Consider a glutamate on a protein loop, met by both chains of an antibody at once. It belongs to our target, the reductase component of 4-hydroxyphenylacetate 3-monooxygenase. Every structure and outcome here is computed, with no affinity measurement behind it.

The target sequence: MHDDPHFSKHYRDAMAHYAGHVQIVTTASGGVMRGVTATAACSVSDAPPTVLACVNRMNEHNAIFEESGNFALNTLAAHHRPLADAFAGFTGLSAEERFAMAEWEVEASGAPVLADALASFDCRLVEAKAMTTHWILIGEVVSVKMSAPGEALLYYRRGYHYLS

The starting antibody Fv: VH: QVHLQQSGAELLRPGTSVKMSCKASGYNFNVYWIGWTKQRPGHGLEWIGDIFPMFGITNYNEKFKGKATLTADKSSSTAYMQFSSLTSEDSAIYYCARHQRSIVLPDYDYYWGQGTSVTVSS VL: DIILTQDELSNPVTSGESVSISCRSSKSFVYPSANKRVNWFLQRPGQSPQLLIYLVSNRASGVSDRFSGSGSGTDFTLEISRVKAEDVGVYYCQQQYLNLITFGGGTKLEIK

The two are predicted to dock like this:
């Protein structure tokens, strides 16, 4: 189905005003790792601790997010800007090369967790709901990690910003 | 066939600066960390910092901030370390090494250069 | 700051015997994965360092099974069984945490 191109553009222009904390959403299964830069993530509940993230299901490399049973939200600081670009696909690096840029480890779920993220939410996958072009990944948080406070990396009006 | 070839020995006067090199071959230089380590005669290893060449991301031991400057030239696959305001305490062998920071990646490899000897005469 | 303390061996070791080399970190981290970023290196006389053990207990490629690593929390150990002349040198532990790397002071192994 083709959308009205004028309305789709208007929608994207409006969404550019929606400031988001930049995340890397990560998963792993069978020795294969995947991560994607995203801002479409939020808390669902604290009882039990539950988050969601949206990943593009039209990209065949993202099929692992449905299959793995895990994911992590890795909340980025200002100094993670090169990492955000790499995991957004702007650099042409392979998945292994992207994961080489920083300190990644595993906690409870098997998902890669960024050691110096401002916060990380390590999740067991509850559901991967197919919705148009994306999965809504719903995760029960099974481990949380926090680093020292730092400037948050935000995305607003199509550019990076810092909040302290 | 990973190989790190470091620049030759340096004899320098106090108060000057030095820039030493570490030329990499046998792998994709841009996407692996190059660390630098100091070893004074009769002393142990002391980490200075490292660099991820693709983006110039650096980490420094606090002791060497403002003293050491790490850079990389992607076109020549060469990492550099510059030391400023040399003193006799800077007389040491300096090693570069390719290393891994991420524990989720396959088998951990560490490849060392042969070292660069720096002597600072009084 | 992390400080890694390595004890000195009091005497040269007899060839064919076993030796334990200790490494103690000044910090124990809340997250268990952070305590596992400990490596061991050997520097033979006149040579660059060589990786022996990574992530506490994993042998690097080509390293003899006479070398083994263990530990948790703040206390880490390198075991060398059936010590040979080629094992002479200085052994360093290394810990990595949150973008920083620290080496221990080194432990010299000598054979009588």
């Amino acid at each position: 189905m083709h959308d009205d191109p004028h309305f789709s553009k208007h929608y994207r222009d409006a969404m550019a005003h929606y400031a988001g904390h930049v995340q890397i959403v990560t998963t792993a299964s069978g020795g294969v790792m995947r991560g994607v830069t995203a801002t479409a993530a939020c808390s669902v509940s604290d009882a039990p601790p539950t988050v969601l993230a949206c990943v593009n299901r039209m990209n065949e490399h993202n099929a692992i997010f449905e299959e793995s049973g895990n994911f992590a939200l890795n909340t980025l600081a200002a100094h993670h800007r090169p990492l955000a670009d790499a995991f957004a696909g702007f650099t042409g690096l392979s998945a292994e090369e992207r994961f080489a840029m920083a300190e990644w480890e595993v906690e409870a779920s098997g998902a890669p967790v960024l050691a110096d993220a401002l916060a990380s939410f390590d999740c067991r996958l509850v559901e991967a709901k197919a919705m148009t072009t994306h999965w809504i990944l719903i995760g029960e948080v099974v481990s949380v990690k926090m680093s020292a406070p730092g400037e948050a990396l935000l995305y607003y009006r199509r550019g990076y910003h810092y909040l302290s | 066939q990973v190989h790190l070839q470091q620049s030759g020995a340096e004899l320098l006067r106090p108060g000057t600066s030095v820039k030493m090199s570490c030329k990499a071959s046998g792998y994709n230089f841009n996407v692996y960390w190059i660390g630098w380590t100091k070893q004074r005669p009769g002393h142990g290893l002391e980490w200075i910092g490292d660099i991820f060449p693709m983006f110039g991301i650096t980490n420094y031991n606090e002791k060497f901030k403002g003293k050491a400057t790490l850079t990389a030239d992607k076109s020549s696959s060469t990492a550099y370390m510059q030391f400023s305001s040399l003193t006799s305490e800077d007389s040491a062998i300096y090693y570069c090494a390719r290393h891994q920071r991420s524990i989720v990646l396959p088998d951990y490899d560490y490849y060392w250069g042969q070292g660069t000897s720096v002597t600072v005469s009084s | 700051d992390i400080i890694l303390t390595q004890d000195e061996l009091s005497n040269p070791v007899t060839s064919g015997e076993s030796v334990s080399i200790s490494c103690r970190s000044s910090k124990s981290f809340v997250y268990p994965s952070a305590n596992k970023r400990v490596n061991w290196f050997l520097q033979r006389p006149g040579q660059s360092p060589q990786l022996l053990i990574y992530l506490v207990s994993n042998r690097a490629s080509g390293v003899s099974d006479r070398f083994s690593g263990s530990g948790s929390g703040t206390d880490f150990t390198l075991e060398i069984s059936r010590v040979k002349a080629e094992d002479v040198g200085v052994y360093y532990c290394q810990q990595q945490y949150l973008n920083l790397i620290t080496f221990g002071g080194g432990t010299k192994l000598e054979i009588k």

Numbering runs sequentially along each chain. Antibody residues are labelled heavy or light; all others are the target's. Our glutamate is Glu103, which forms a salt bridge with heavy Arg101 and hydrogen bonds with light CDR-L3. Nearby, the heavy chain covers a helix running from Glu96 to Met101. Each mutant is built on the running best and compared with it.

## Mutant 1

Heavy p.Phe55Pro with heavy p.Val104Pro is predicted to be severely damaging. Originally, heavy Phe55 lies against Pro82, Thr91, Leu93 and Met101, and heavy Val104 against Met33, Trp104 and Glu105. The mutant cannot be placed reliably. Proline probably sacrifices packing and constrains both loops.

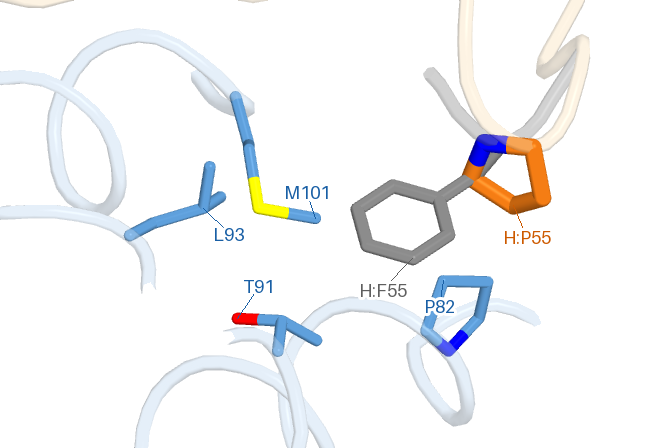
Heavy p.Phe55Pro overlaid on the earlier pose, old side chain gray and new orange, with target Pro82, Thr91, Leu93 and Met101 blue. Dashes in these pictures mark polar contacts in a single prediction; the discussion ignores those that don't recur across predictions.

## Mutant 2

With heavy p.Leu105Thr and light p.Asn99Glu, predicted binding is far weaker. Heavy Leu105 rests on Glu96, Phe99 and Ala100, while light Asn99 hydrogen-bonds to Glu103 and Asp116. No dependable complex emerges. Threonine offers less hydrophobic surface, and the new glutamate would likely repel those acids.

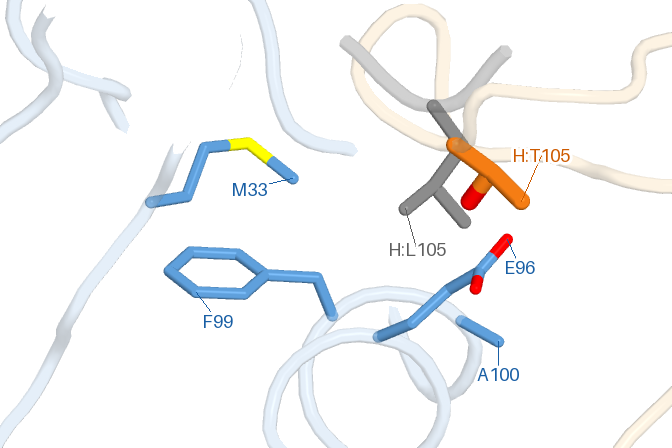
Heavy p.Leu105Thr overlaid on the earlier pose, near Met33, Glu96, Phe99 and Ala100.

## Mutant 3

Heavy p.Tyr108Trp with light p.Val38Leu is predicted to be advantageous. Neither position touches the target steadily, before or after, yet heavy Val104 gains packing against Phe99. Perhaps the larger side chains support the binding loops from behind. This becomes the running best.

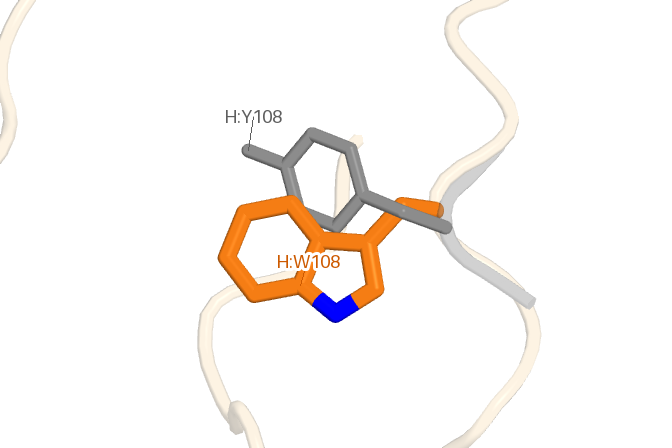
Heavy p.Tyr108Trp, with no target residue close enough to draw.

## Mutant 4

Combine heavy p.Val31Pro and heavy p.Ser102Asp, and predicted binding is much weaker. Heavy Val31 normally touches Glu97; heavy Ser102 hydrogen-bonds to the Phe99 backbone and nestles against Trp104. The mutant's placement is uncertain. Aspartate cannot donate a hydrogen bond as serine does, and proline may distort CDR-H1.

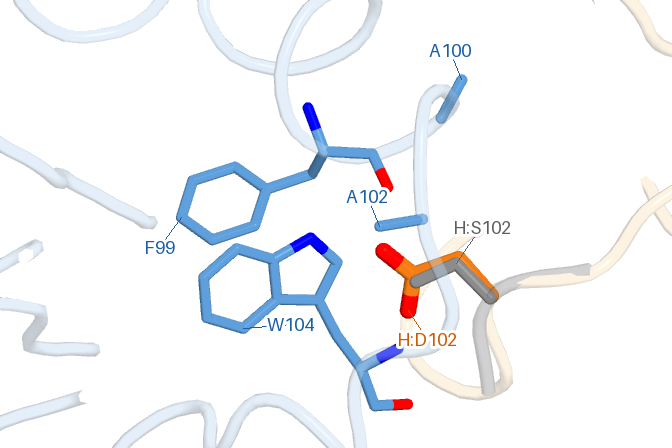
Heavy p.Ser102Asp overlaid on the earlier pose, near Phe99, Ala100, Ala102 and Trp104.

## Mutant 5

Heavy p.Arg101Lys plus heavy p.Leu105Glu is predicted to be very damaging. We cannot follow the Glu103 salt bridge or the helix packing, because no credible pose results. Lysine keeps the charge but changes its geometry, while glutamate puts an acid near Glu96 and Phe99. Either might be responsible.

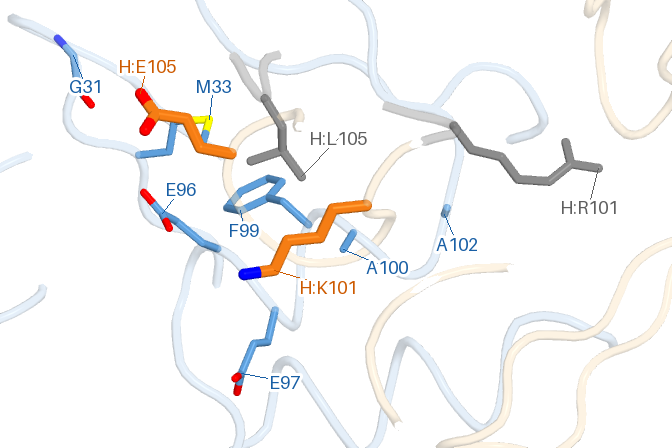
Heavy p.Leu105Glu and p.Arg101Lys overlaid on the earlier pose, near Met33, Glu96, Glu97, Phe99 and Ala100.

## Mutant 6

For heavy p.Val31Ile, p.Ser102Thr and p.Val104Leu with light p.Leu98Asn, predicted binding is far weaker. Heavy Ile31 still meets Glu97, but heavy Thr102 loses serine's hydrogen bond. Heavy Leu104 keeps Met33 and trades Phe99, Trp104 and Glu105 for Val106 and Pro112. Light Asn98 abandons Ala115 and Asp116, only brushing Glu103.

Although the light Ala34 backbone gains a bond to Glu105, heavy Ile103 loses its backbone pairing with Trp104, and heavy Leu105 leaves Phe99. Added bulk seems to unseat CDR-H3.

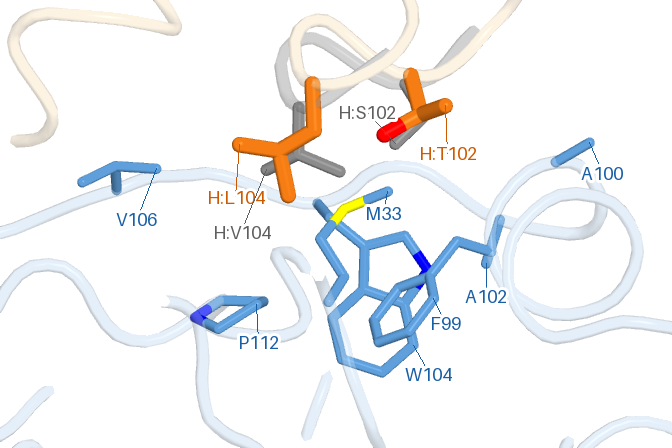
Heavy p.Val104Leu and p.Ser102Thr near Met33, Phe99, Trp104, Val106 and Pro112.

## Mutant 7

Heavy p.Ile57Val and light p.Leu98Phe together are predicted to be highly damaging. The original residues cover Pro82, and Ala115 and Asp116, respectively; the new pair yields no trustworthy arrangement. Valine may fall short, or the rigid ring may fit poorly.

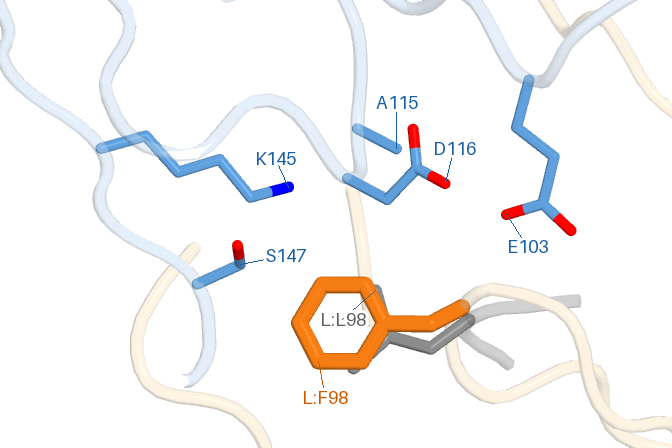
Light p.Leu98Phe near Glu103, Ala115, Asp116 and Lys145.

## Mutant 8

Predicted binding with heavy p.Val31Arg and heavy p.Phe52Arg is much weaker. Arginine near Glu97 sounds attractive, but heavy Phe52 covers the nonpolar Ala100 and Met101, where charge is probably costly. Without a reliable pose, we cannot separate the two effects.

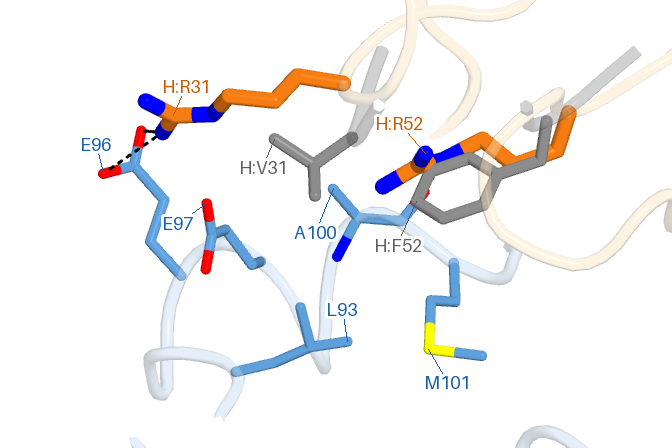
Heavy p.Val31Arg and p.Phe52Arg near Leu93, Glu97, Ala100 and Met101.

## Mutant 9

With light p.Lys36Val and light p.Leu100Ile, predicted binding is stronger. Neither position has a steady target contact, old or new, but CDR-L1 changes its grip. Light Asn35 gains a hydrogen bond to the Val106 backbone, and light Arg37 packs against Glu105. Meanwhile, light Ser33 releases Glu105 and light Tyr31 leaves Lys145. The benefit looks indirect, and both mutations join the running best.

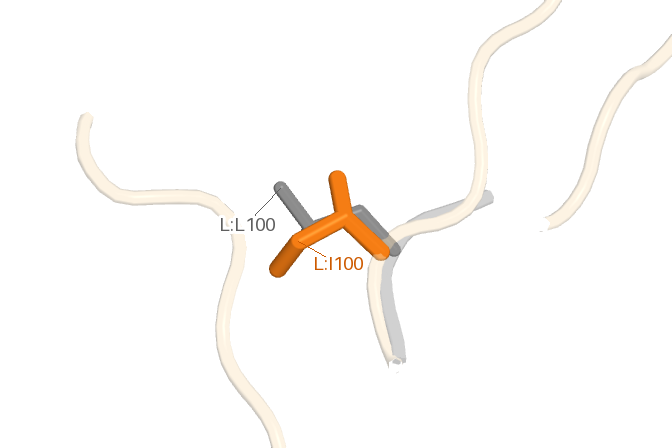
Light p.Leu100Ile, with no target residue near enough to show.

## Mutant 10

Heavy p.Phe52Val with heavy p.Met54Gln is predicted to be strongly damaging. Valine keeps Met101 but loses Ala100. Methionine's faint touch on Leu93 becomes glutamine's faint touch on Met101, and heavy Phe55 also loses Leu93. This hydrophobic patch appears to need fuller coverage.

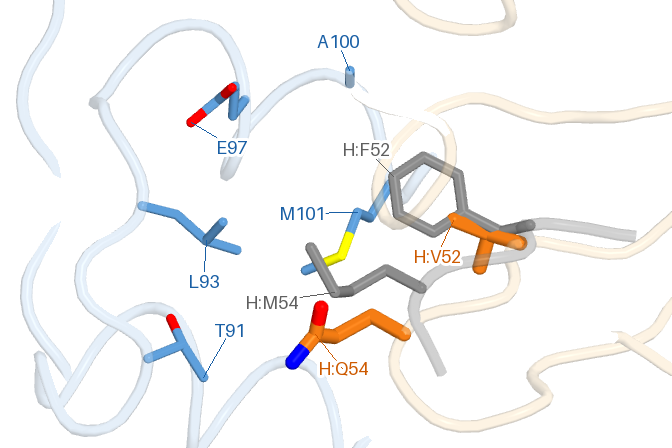
Heavy p.Phe52Val and p.Met54Gln near Thr91, Leu93, Ala100 and Met101.

## Mutant 11

The pair heavy p.Gln100Thr and light p.Tyr31Arg is predicted to be tolerated, with little change. Threonine gives up a glancing contact with Ala100. Arginine only grazes Glu107, where tyrosine packed, and forms no salt bridge. These contacts seem peripheral, and the running best stands.

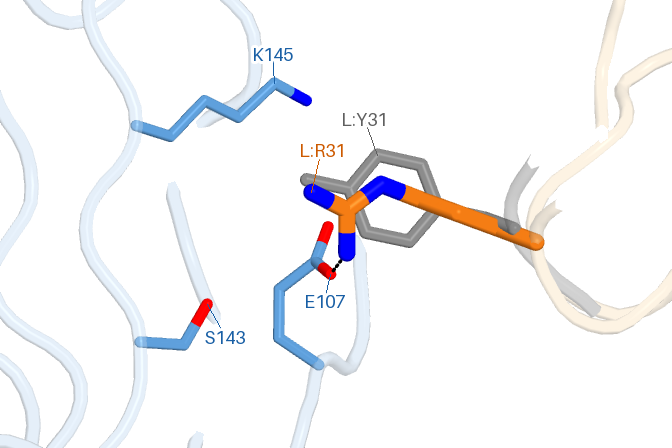
Light p.Tyr31Arg near Glu107, Ser143 and Lys145.

## Mutant 12

Heavy p.Asp107Asn with light p.Val30Pro, p.Pro32Lys and p.Val56Ala is predicted to be advantageous. None touches the target steadily, before or after, so contacts do not explain this. Removing an acid and adding a base might suit this acidic site, or loop shape might matter. All four are carried forward.

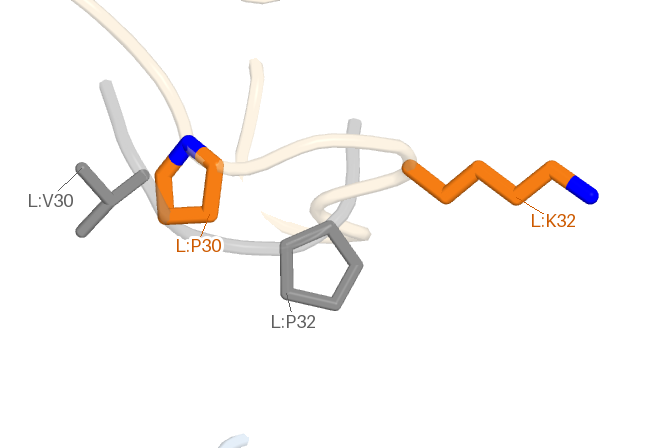
Light p.Pro32Lys and p.Val30Pro, with no target residue within drawing range.

## Mutant 13

With heavy p.Phe55Tyr, p.Ser102Val and p.Leu105Arg and light p.Gln96Glu, predicted binding is far weaker. No convincing pose forms. Tyrosine and arginine bring polar groups toward Leu93 and Phe99, and valine lacks the hydroxyl that bonds to the Phe99 backbone. Glutamate puts an acid where glutamine skims Glu103. Any could contribute.

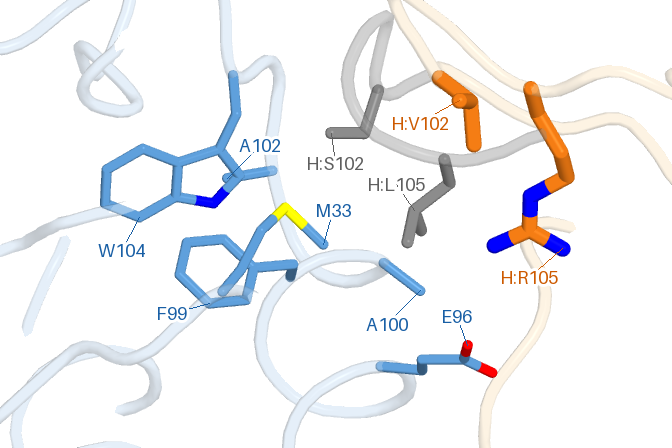
Heavy p.Leu105Arg and p.Ser102Val overlaid on the earlier pose, near Glu96, Phe99, Ala100 and Trp104.

## Mutant 14

Heavy p.Ser102Thr and p.Leu105Ile with light p.Tyr97Phe and p.Leu98Tyr are predicted to be very damaging. Heavy Ile105 keeps leucine's partners, but heavy Thr102 bonds to the backbone of Trp104 instead of Phe99. Light Phe97 drops a marginal Glu103 contact. Light Tyr98 exchanges Asp116 and a backbone bond to Glu103 for Ala115 and Lys145.

Light Gln96 engages Glu103, while heavy Phe55 loses Leu93. Apparently, the new contacts do not make up for the old.

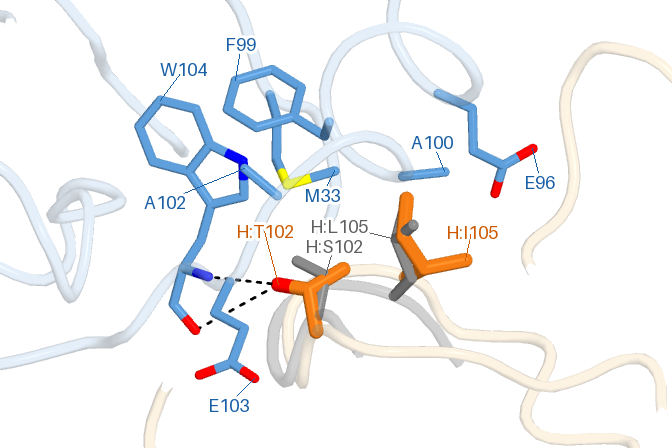
Heavy p.Leu105Ile and p.Ser102Thr near Glu96, Phe99, Ala100, Glu103 and Trp104.

## Mutant 15

For heavy p.Gln100Arg, p.Val104Thr and p.Leu105Trp with light p.Arg37Lys, predicted binding is much weaker. The complex is too uncertain to read. Arginine replaces a residue skimming Ala100, threonine brings polarity to Met33, Phe99 and Trp104, and tryptophan may crowd the helix. Lysine may struggle to match light Arg37, which joins Glu105 by a salt bridge and the Trp104 backbone by a hydrogen bond.

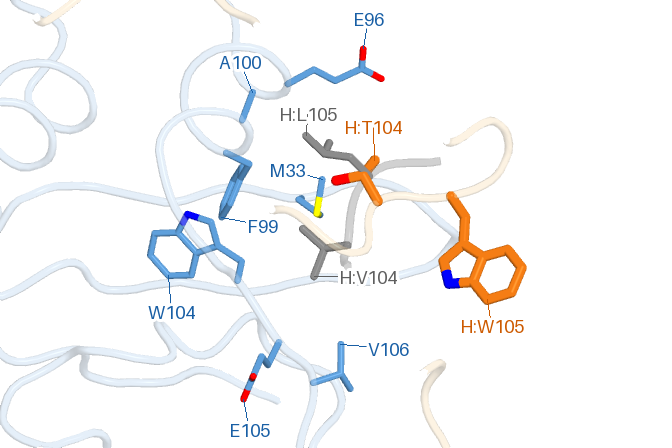
Heavy p.Val104Thr and p.Leu105Trp overlaid on the earlier pose, near Met33, Glu96, Phe99 and Trp104.

## What the target wants

Mutant 12 is the overall best, combining its mutations with those of mutants 3 and 9. Its interface is confidently modelled, and its predicted binding is far stronger than the starting design's.

The final sequence: VH: QVHLQQSGAELLRPGTSVKMSCKASGYNFNVYWIGWTKQRPGHGLEWIGDIFPMFGITNYNEKFKGKATLTADKSSSTAYMQFSSLTSEDSAIYYCARHQRSIVLPNWDYYWGQGTSVTVSS VL: DIILTQDELSNPVTSGESVSISCRSSKSFPYKSANVRLNWFLQRPGQSPQLLIYLASNRASGVSDRFSGSGSGTDFTLEISRVKAEDVGVYYCQQQYLNIITFGGGTKLEIK

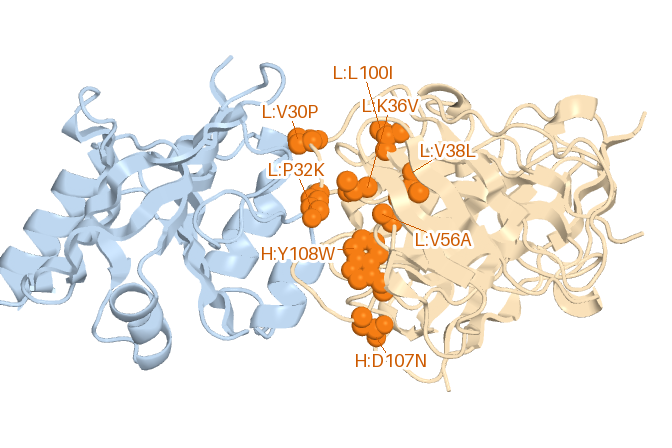
The final complex, target pale blue and antibody pale orange, with side chains changed from the start as orange spheres.

Mutations always came in groups, so individual preferences are inferences. The predictions favor aromatic heavy Trp33, Phe52 and Phe55 around Met101, with heavy Met54 on Leu93 and heavy Ile57 on Pro82. In CDR-H3, they favor a small hydroxyl at heavy Ser102, backbone pairing of heavy Ile103 with Trp104, and snug aliphatic heavy Val104 and Leu105 against Phe99.

For the acidic loops, they favor heavy Arg101 at Glu103, light Arg37 at Glu105, and light Asn35 at Val106 and Glu107. Light Leu98 and Asn99 hold Glu103 through their backbones and also meet Asp116.

Avoid prolines at the main contacts, charge on hydrophobic patches, acids facing acids, and extra bulk where CDR-H3 meets the target. The predictions favor preserving this contact surface and tuning the residues behind it, where every retained mutation lies.